Student: The target is a DUF1320 domain-containing protein from Alphaproteobacteria, and the binder is a nanobody.

Target sequence: MAYADQSAMEKRFKDLELIELTNQDDPHAATVNAAELQVALDDASAEIDAMLGSRYPVPLNPAPAVIERLCCDIARYLLFSGKAPEEVQKRYDDAHKLLKRMATGDVALGSEVVANNTGPTFQAHPLAFNEKELFS

Starting nanobody: EVQLAESGGGLVEPGGSLRLSCAASGRISRIIFMGWGRQAPGKQRELVATIVRGGHTDYVDSVKGRFTISRDNAKNTVYLQMNSLKPEDTAVYYCNAVVRTRGGELQKSWGQGTQVTVSS

Here is the predicted structure of the unmutated complex.
Amino acid sequence: MAYADQSAMEKRFKDLELIELTNQDDPHAATVNAAELQVALDDASAEIDAMLGSRYPVPLNPAPAVIERLCCDIARYLLFSGKAPEEVQKRYDDAHKLLKRMATGDVALGSEVVANNTGPTFQAHPLAFNEKELFS
Amino acid sequence: EVQLAESGGGLVEPGGSLRLSCAASGRISRIIFMGWGRQAPGKQRELVATIVRGGHTDYVDSVKGRFTISRDNAKNTVYLQMNSLKPEDTAVYYCNAVVRTRGGELQKSWGQGTQVTVSS
């Protein structure tokens, strides 16, 4: 599940841009390719989880509105197949700067998000544990 | 579908260095995230270092300035250069990745672990 959807992207970016970015092999496309957009949103959400997982239980639920915005900026960047325009690159980099500050505690995520009280931790995937090490 | 192979662990004296490698293989479309966690005896597993697709990195405070994560995208391989090792760095180090498979799924994977022991 992604932190943003197609409606969130359409509120923030021009329709023509989204149509072109999600249909790079079809110059005649008239609508957003929803499947391509969803992949970008899902990948952006995975990047957010990777950056926040040191401090917060991920995926965030509920996710604050700021996370939706960052997901949109990251997803837009990810849709470019080559070098992104300078403005797109800057918004991507700024999103990661803000995520890093959230992960270190310099910026709060809002009252509905509870940080892990033990600092940076990660839940072990059950298949990663050796049974001999699970005795305690 | 996607498998992670770690190497580079071992025994080293305090102040020494090791370089861990983790290669991802299988039906990979793109790597979203690769990173390293560690688990010391009697402690919970902790995240150590991460690198995301766009190249941004993060480190737990206890290793900043001593450890460096890097990536070779052509080989789907991530490295952890560990310098100025201390006894408290002794742990099993696990590679972790989130990848988009060629089948279209996001897959979260863990490696088998490689032991790092720092002792005098």
């Amino acid at each position: 599940m992604a932190y943003a959807d197609q409606s969130a992207m359409e509120k923030r970016f021009k329709d023509l841009e989204l149509i072109e970015l999600t249909n790079q092999d079809d110059p005649h496309a008239a609508t957003v390719n929803a499947a391509e957009l969803q992949v970008a949103l899902d990948d952006a959400s995975a990047e957010i989880d990777a950056m926040l997982g040191s401090r917060y239980p991920v995926p965030l639920n509920p996710a604050p509105a700021v996370i939706e915005r960052l997901c949109c900026d990251i997803a837009r960047y990810l849709l470019f197949s080559g070098k992104a325009p300078e403005e797109v690159q800057k918004r991507y980099d700024d999103a990661h700067k803000l995520l890093k500050r959230m992960a270190t505690g310099d910026v709060a995520l809002g009252s509905e998000v509870v940080a892990n009280n033990t600092g940076p931790t990660f839940q072990a995937h059950p298949l990663a544990f050796n049974e001999k090490e699970l005795f305690s | 579908e996607v498998q992670l192979a770690e190497s580079g662990g071992g025994l080293v004296e305090p102040g020494g260095s090791l370089r861990l490698s983790c290669a991802a293989s299988g039906r990979i479309s793109r790597i979203i995230f690769m990173g390293w966690g560690r688990q010391a005896p009697g402690k919970q597993r902790e995240l150590v270092a991460t690198i995301v697709r766009g190249g941004h990195t993060d480190y737990v405070d206890s290793v900043k300035g001593r450890f460096t994560i890097s990536r070779d995208n052509a080989k789907n391989t991530v490295y952890l250069q560990m310098n100025s090792l201390k006894p408290e760095d002794t742990a099993v180090y696990y590679c972790n990745a989130v990848v988009r498979t060629r089948g279209g799924e996001l897959q979260k994977s863990w490696g088998q672990g490689t032991q790092v022991t720092v002792s005098s």

Tutor: All structures and effects on binding here are a model's predictions, not measurements.

Student: Numbering each chain sequentially, what does G54R+D58L+R100G do? In the nanobody's CDR2, Gly54 makes a backbone hydrogen bond to target Tyr92, and Asp58 grazes target Met51, Ser54 and Lys100. In CDR3, Arg100 forms a salt bridge with target Asp43.

Tutor: It ranks lower than the starting design, which remains our template, the best so far. The model cannot place it reliably. Losing the salt bridge may hurt, but the three mutations cannot be separated.

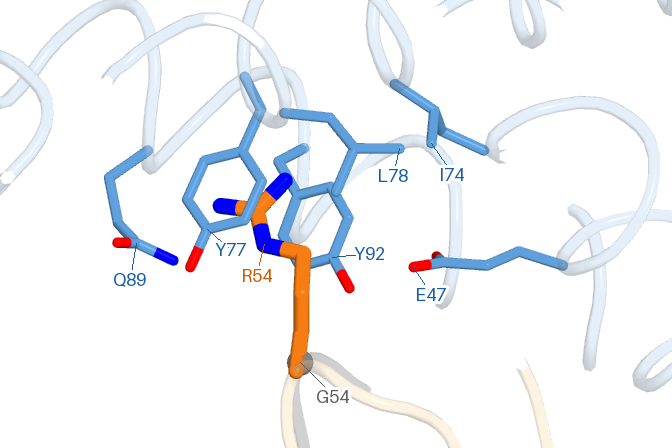
G54R laid onto the template's pose near target Tyr92, with the old side chain gray, the new one orange and target residues blue. The close-ups each come from a single predicted structure, whose polar contacts are dashed; the text counts only contacts that most of the models share.

Student: What about I32V+H56F+V98G? Ile32 in CDR1 rests against target Asp43, Ala46 and Glu47. His56 in CDR2 contacts target Tyr92, Asp93 and His96, hydrogen bonding to Asp93. Val98 in CDR3 just brushes target Ala46.

Tutor: The calculation disfavors it, and its placement is uncertain. Two side chains shrink and a third loses its hydrogen-bonding ability, so any of them could contribute.

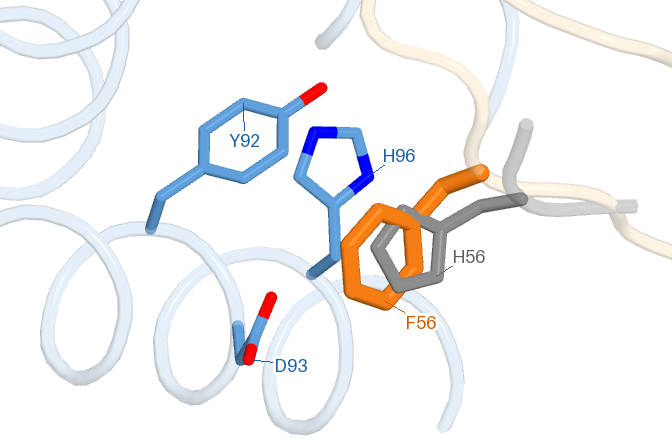
H56F with target Tyr92, Asp93 and His96.

Student: And H56R alone, at that histidine bonded to target Asp93?

Tutor: The predicted effect is negative, again without a dependable pose. Arginine could pair with aspartate in principle, so the site may need histidine's compact ring more than a positive charge.

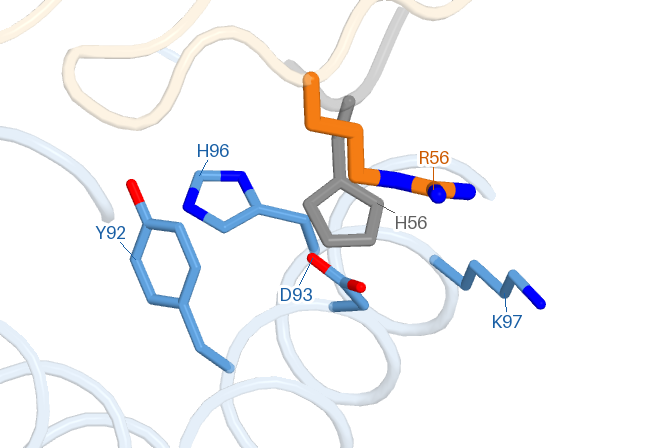
H56R with target Tyr92, Asp93, His96 and Lys97.

Student: What does D58I do, where the aspartate only grazes target Met51, Ser54 and Lys100?

Tutor: It ranks far higher and becomes the template. Ile58 settles against target Met51, Lys100 and Ala103. The nanobody repositions, with its Val52 reaching target His96 and its Thr57 making a backbone hydrogen bond to target Lys100. Methionine, alanine and the hydrocarbon stem of lysine form a greasy patch, which probably suits isoleucine better than a carboxylate that is costly to bury.

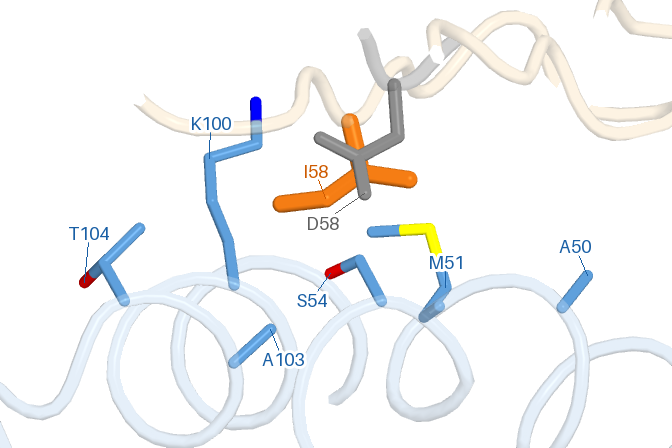
D58I with target Met51, Lys100 and Ala103.

Student: Then I58F, replacing the isoleucine on that patch with an aromatic ring?

Tutor: This variant is less likely to bind, by the model. Phe58 contacts target Met51, Ser54 and Ala103 but gives up Lys100. The binding position changes, and framework Arg45 leaves target Phe122. The ring is hydrophobic too, but perhaps too bulky here.

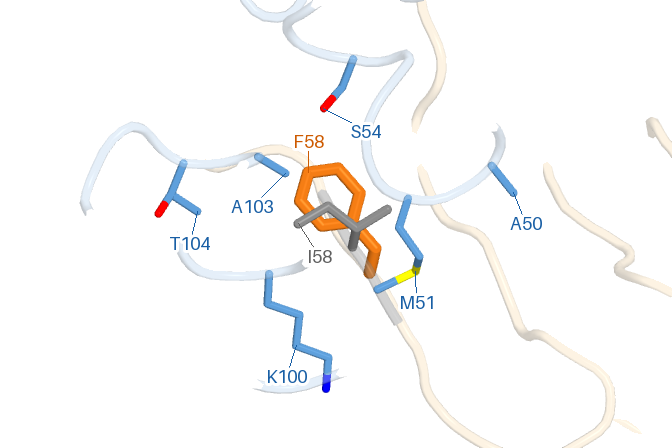
I58F with target Met51, Ser54, Lys100 and Ala103.

Student: How does I32F fare? In this template, Ile32 lies against target Asp43 and Ala46.

Tutor: It ranks far lower, and no credible arrangement emerges. The isoleucine sits directly against a target helix, where there may be no room for a ring.

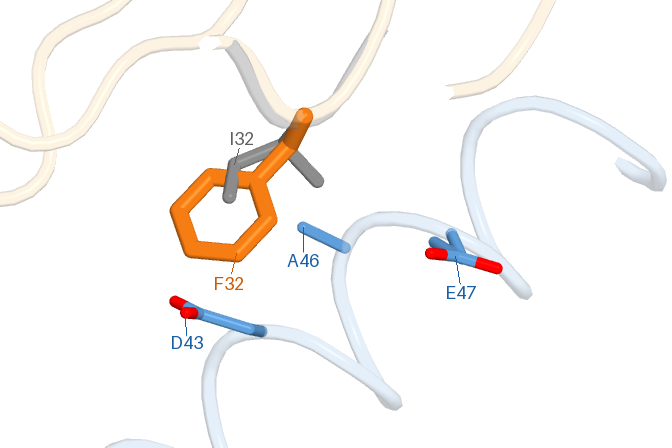
I32F laid onto the template's pose beside target Asp43, Ala46 and Glu47.

Student: What about H56F by itself? His56 still touches target Tyr92 and His96 and bonds to Asp93.

Tutor: The calculation strongly disfavors it and cannot settle on a pose. Phenylalanine keeps a flat ring but cannot donate a hydrogen bond. Together with the arginine result, this suggests that both shape and polarity matter.

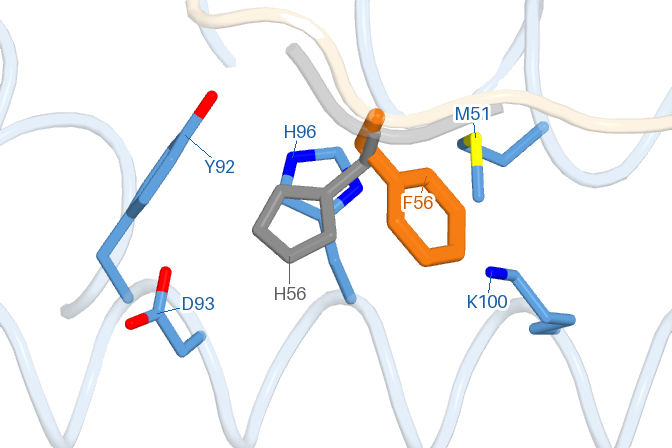
H56F laid onto the template's pose beside target Tyr92, Asp93 and His96.

Student: And R100Y? The nanobody's Arg100 leans on target Val39 and pairs with Asp43.

Tutor: The predicted effect is strongly negative, leaving the placement unresolved. Tyrosine could cover a valine, but it is neutral, so the lost salt bridge is the likely cause.

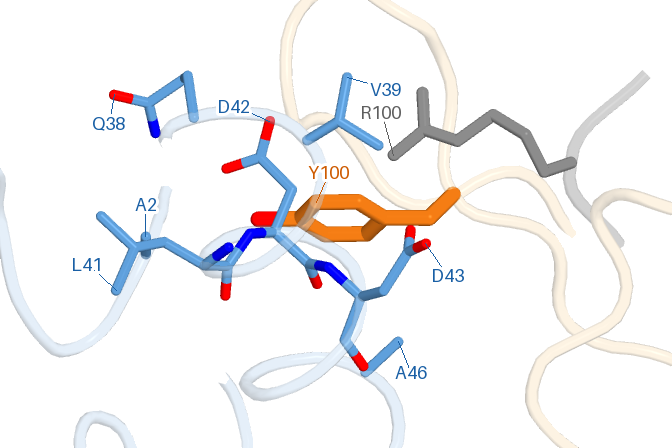
R100Y laid onto the template's pose beside target Val39, Asp42 and Asp43.

Student: What happens with K108L in CDR3? The lysine has only glancing contact with target Gln123 and Glu133.

Tutor: It ranks lower. Leu108 does make nonpolar contacts with target Phe122 and Ala124, so the contacts do not explain the drop. Added packing alone is no guarantee of improvement.

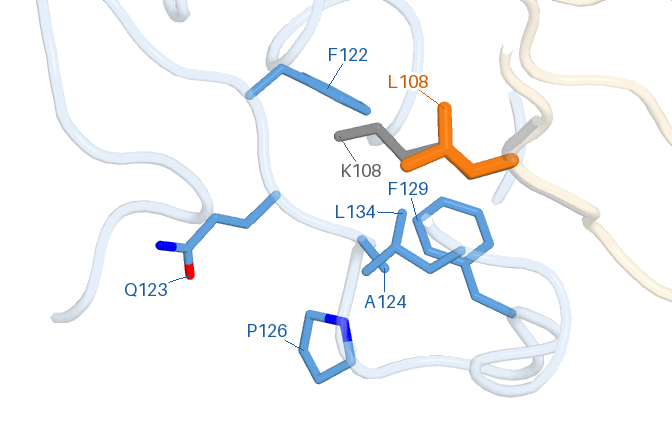
K108L with target Phe122, Gln123 and Ala124.

Student: And L106N, also in CDR3? That leucine only skims target Asp42, Asp43 and Ala46.

Tutor: By the model, it is much less likely to bind, and its position on the target is unclear. Such light contacts hardly account for that. Leucine might support the loop's shape or shield the nearby salt bridge.

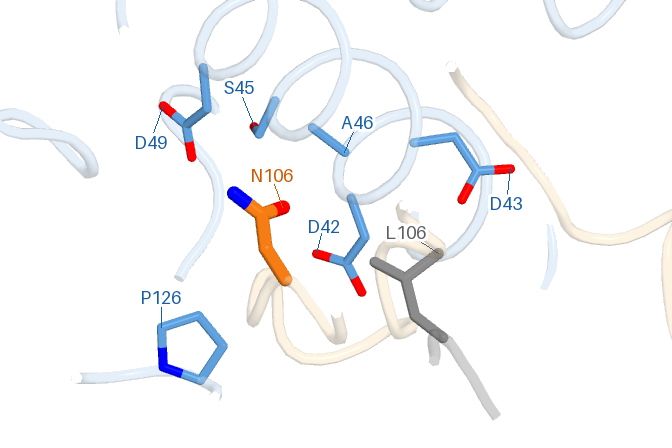
L106N laid onto the template's pose beside target Asp42, Asp43 and Ala46.

Student: What about I58N, where isoleucine meets target Met51, Lys100 and Ala103?

Tutor: That ranks far below the template. Asn58 keeps only Met51, and the nanobody's Val52 loses its own contact with that methionine. Asparagine is uncharged yet polar, which suggests that isoleucine's advantage over aspartate comes from hydrophobic packing rather than simply removing a charge.

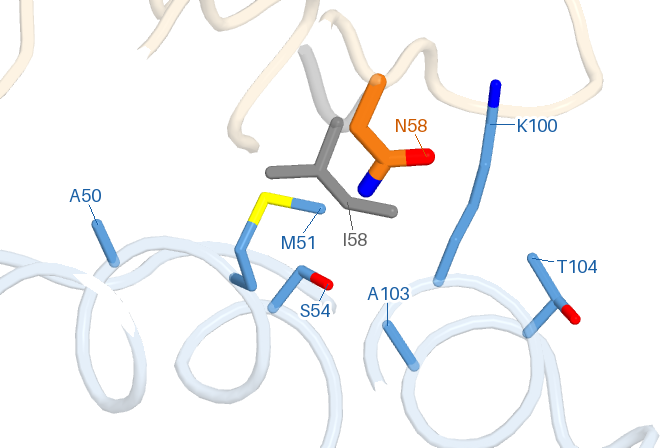
I58N with target Met51, Lys100 and Ala103.

Student: How about R53Q+I58F+R100Y? Arg53 in CDR2 lightly touches target Glu47, Leu78 and Tyr92, Ile58 covers the Met51 patch, and Arg100 contacts target Val39 and Asp43.

Tutor: It is heavily disfavored by the calculation, with no trustworthy pose. I58F and R100Y each rank lower alone, so this tells us little about glutamine at 53.

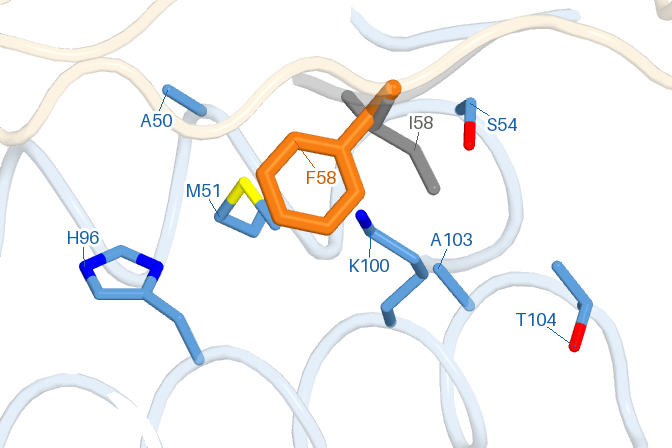
I58F laid onto the template's pose beside target Met51, Lys100 and Ala103.

Student: And R53F+H56R, changing that lightly engaged arginine and the histidine at target Tyr92, Asp93 and His96?

Tutor: The predicted effect is large and negative. Phe53 reaches target Leu78, while Arg56 contacts Met51 and His96 but neither Tyr92 nor Asp93. As the nanobody moves, its Val52 loses target His96 and its Ile58 loses target Ala103. This fits the earlier H56R result, though Phe53 may share the blame.

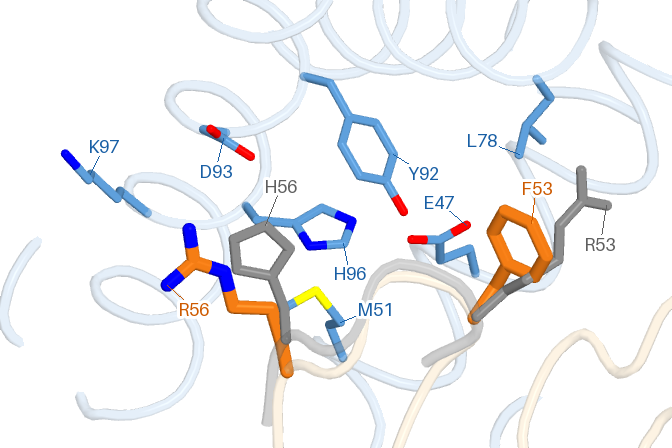
R53F and H56R with target Met51, Leu78, Asp93 and His96.

Student: What does F33T+R53S+G54S do? Phe33 in CDR1 lies on target Ala50, Arg53 skims target Glu47, Leu78 and Tyr92, and Gly54 bonds to Tyr92 through its backbone.

Tutor: It ranks higher, and all three mutations enter the template. In an adjusted pose, Thr33 keeps the Ala50 contact, Ser53 just brushes Glu47, and the nanobody's Ser54 both hydrogen bonds to and rests against Tyr92. Trimming two bulky side chains may let the loops sit closer, or the added tyrosine contact may help. No mutation can be credited individually.

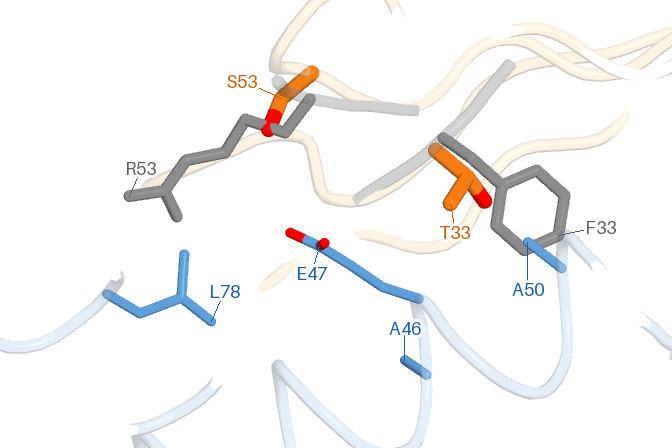
F33T and R53S with target Ala46, Glu47, Ala50 and Leu78.

Student: What about T50P+V98A? The nanobody's Thr50 in CDR2 makes slight contact with target Ala50, as Val98 does with target Ala46.

Tutor: The calculation favors it, so both mutations are kept. Pro50 nestles against target Ala50 and Met51, while Ala98 still only grazes Ala46. The nanobody shifts again: Thr33 gains target Glu47, Ile58 gains target Thr104, and Lys108 forms a salt bridge with target Asp49. Proline's nonpolar ring plausibly suits this patch, and alanine may make room, but their effects are not separated.

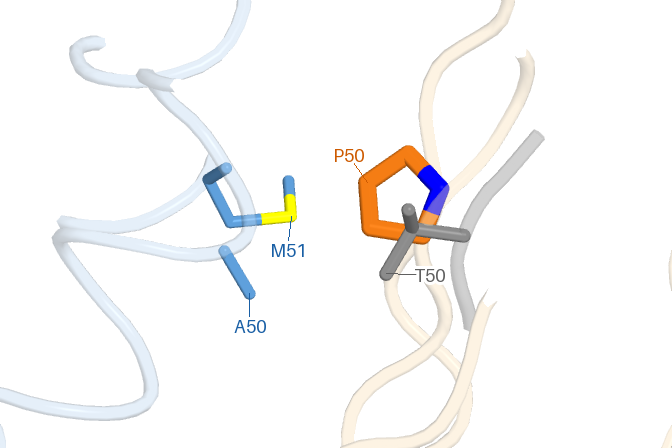
T50P with target Ala50 and Met51.

Student: Which design is best overall?

Tutor: The one carrying F33T+T50P+R53S+G54S+D58I+V98A. It ranks far higher than the start, and its interface is predicted with confidence.

Final nanobody: EVQLAESGGGLVEPGGSLRLSCAASGRISRIITMGWGRQAPGKQRELVAPIVSSGHTIYVDSVKGRFTISRDNAKNTVYLQMNSLKPEDTAVYYCNAAVRTRGGELQKSWGQGTQVTVSS

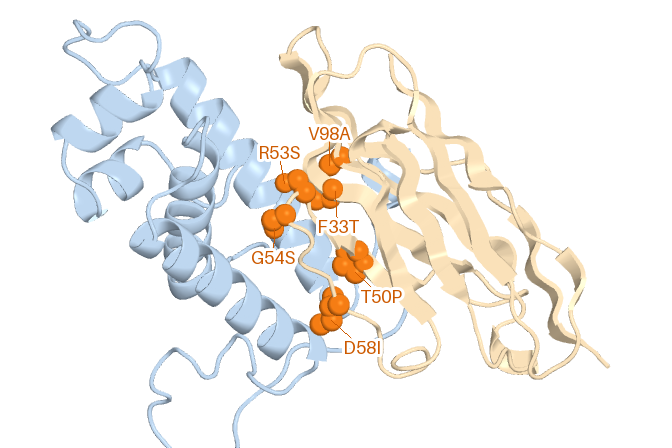
The whole final complex, with the target pale blue, the nanobody pale orange and side chains that differ from the start as orange spheres.

Student: So what does this target want from a binder?

Tutor: The predictions favor nonpolar side chains of moderate size over the target's helical patch of Ala50, Met51, Lys100, Ala103 and Thr104. The nanobody's Pro50, Val52 and Ile58 supply them, with the Thr57 backbone bonded to target Lys100. Position 58 gives the clearest lesson: isoleucine is preferred to aspartate, asparagine and phenylalanine.

Beside that patch, they favor compact hydrogen-bonding groups: His56 against target Asp93 and, less certainly, the nanobody's Ser54 against target Tyr92. Along the target's acidic helix, the nanobody's Arg30 and Arg100 pair with Asp43 and its Lys108 with Asp49, though Arg30 is never varied. Framework Leu47 and Trp110 add contacts with the target's Gly53 and Ser54 and its Phe129, respectively.

Small residues at nanobody positions 33, 53 and 98 are favored, but only as parts of combinations. The model argues against phenylalanine at 32, phenylalanine or arginine at 56, and giving up the positive charge at 100 or 108. It also prefers leucine to asparagine at 106, a reminder that a residue can matter even when it hardly meets the target.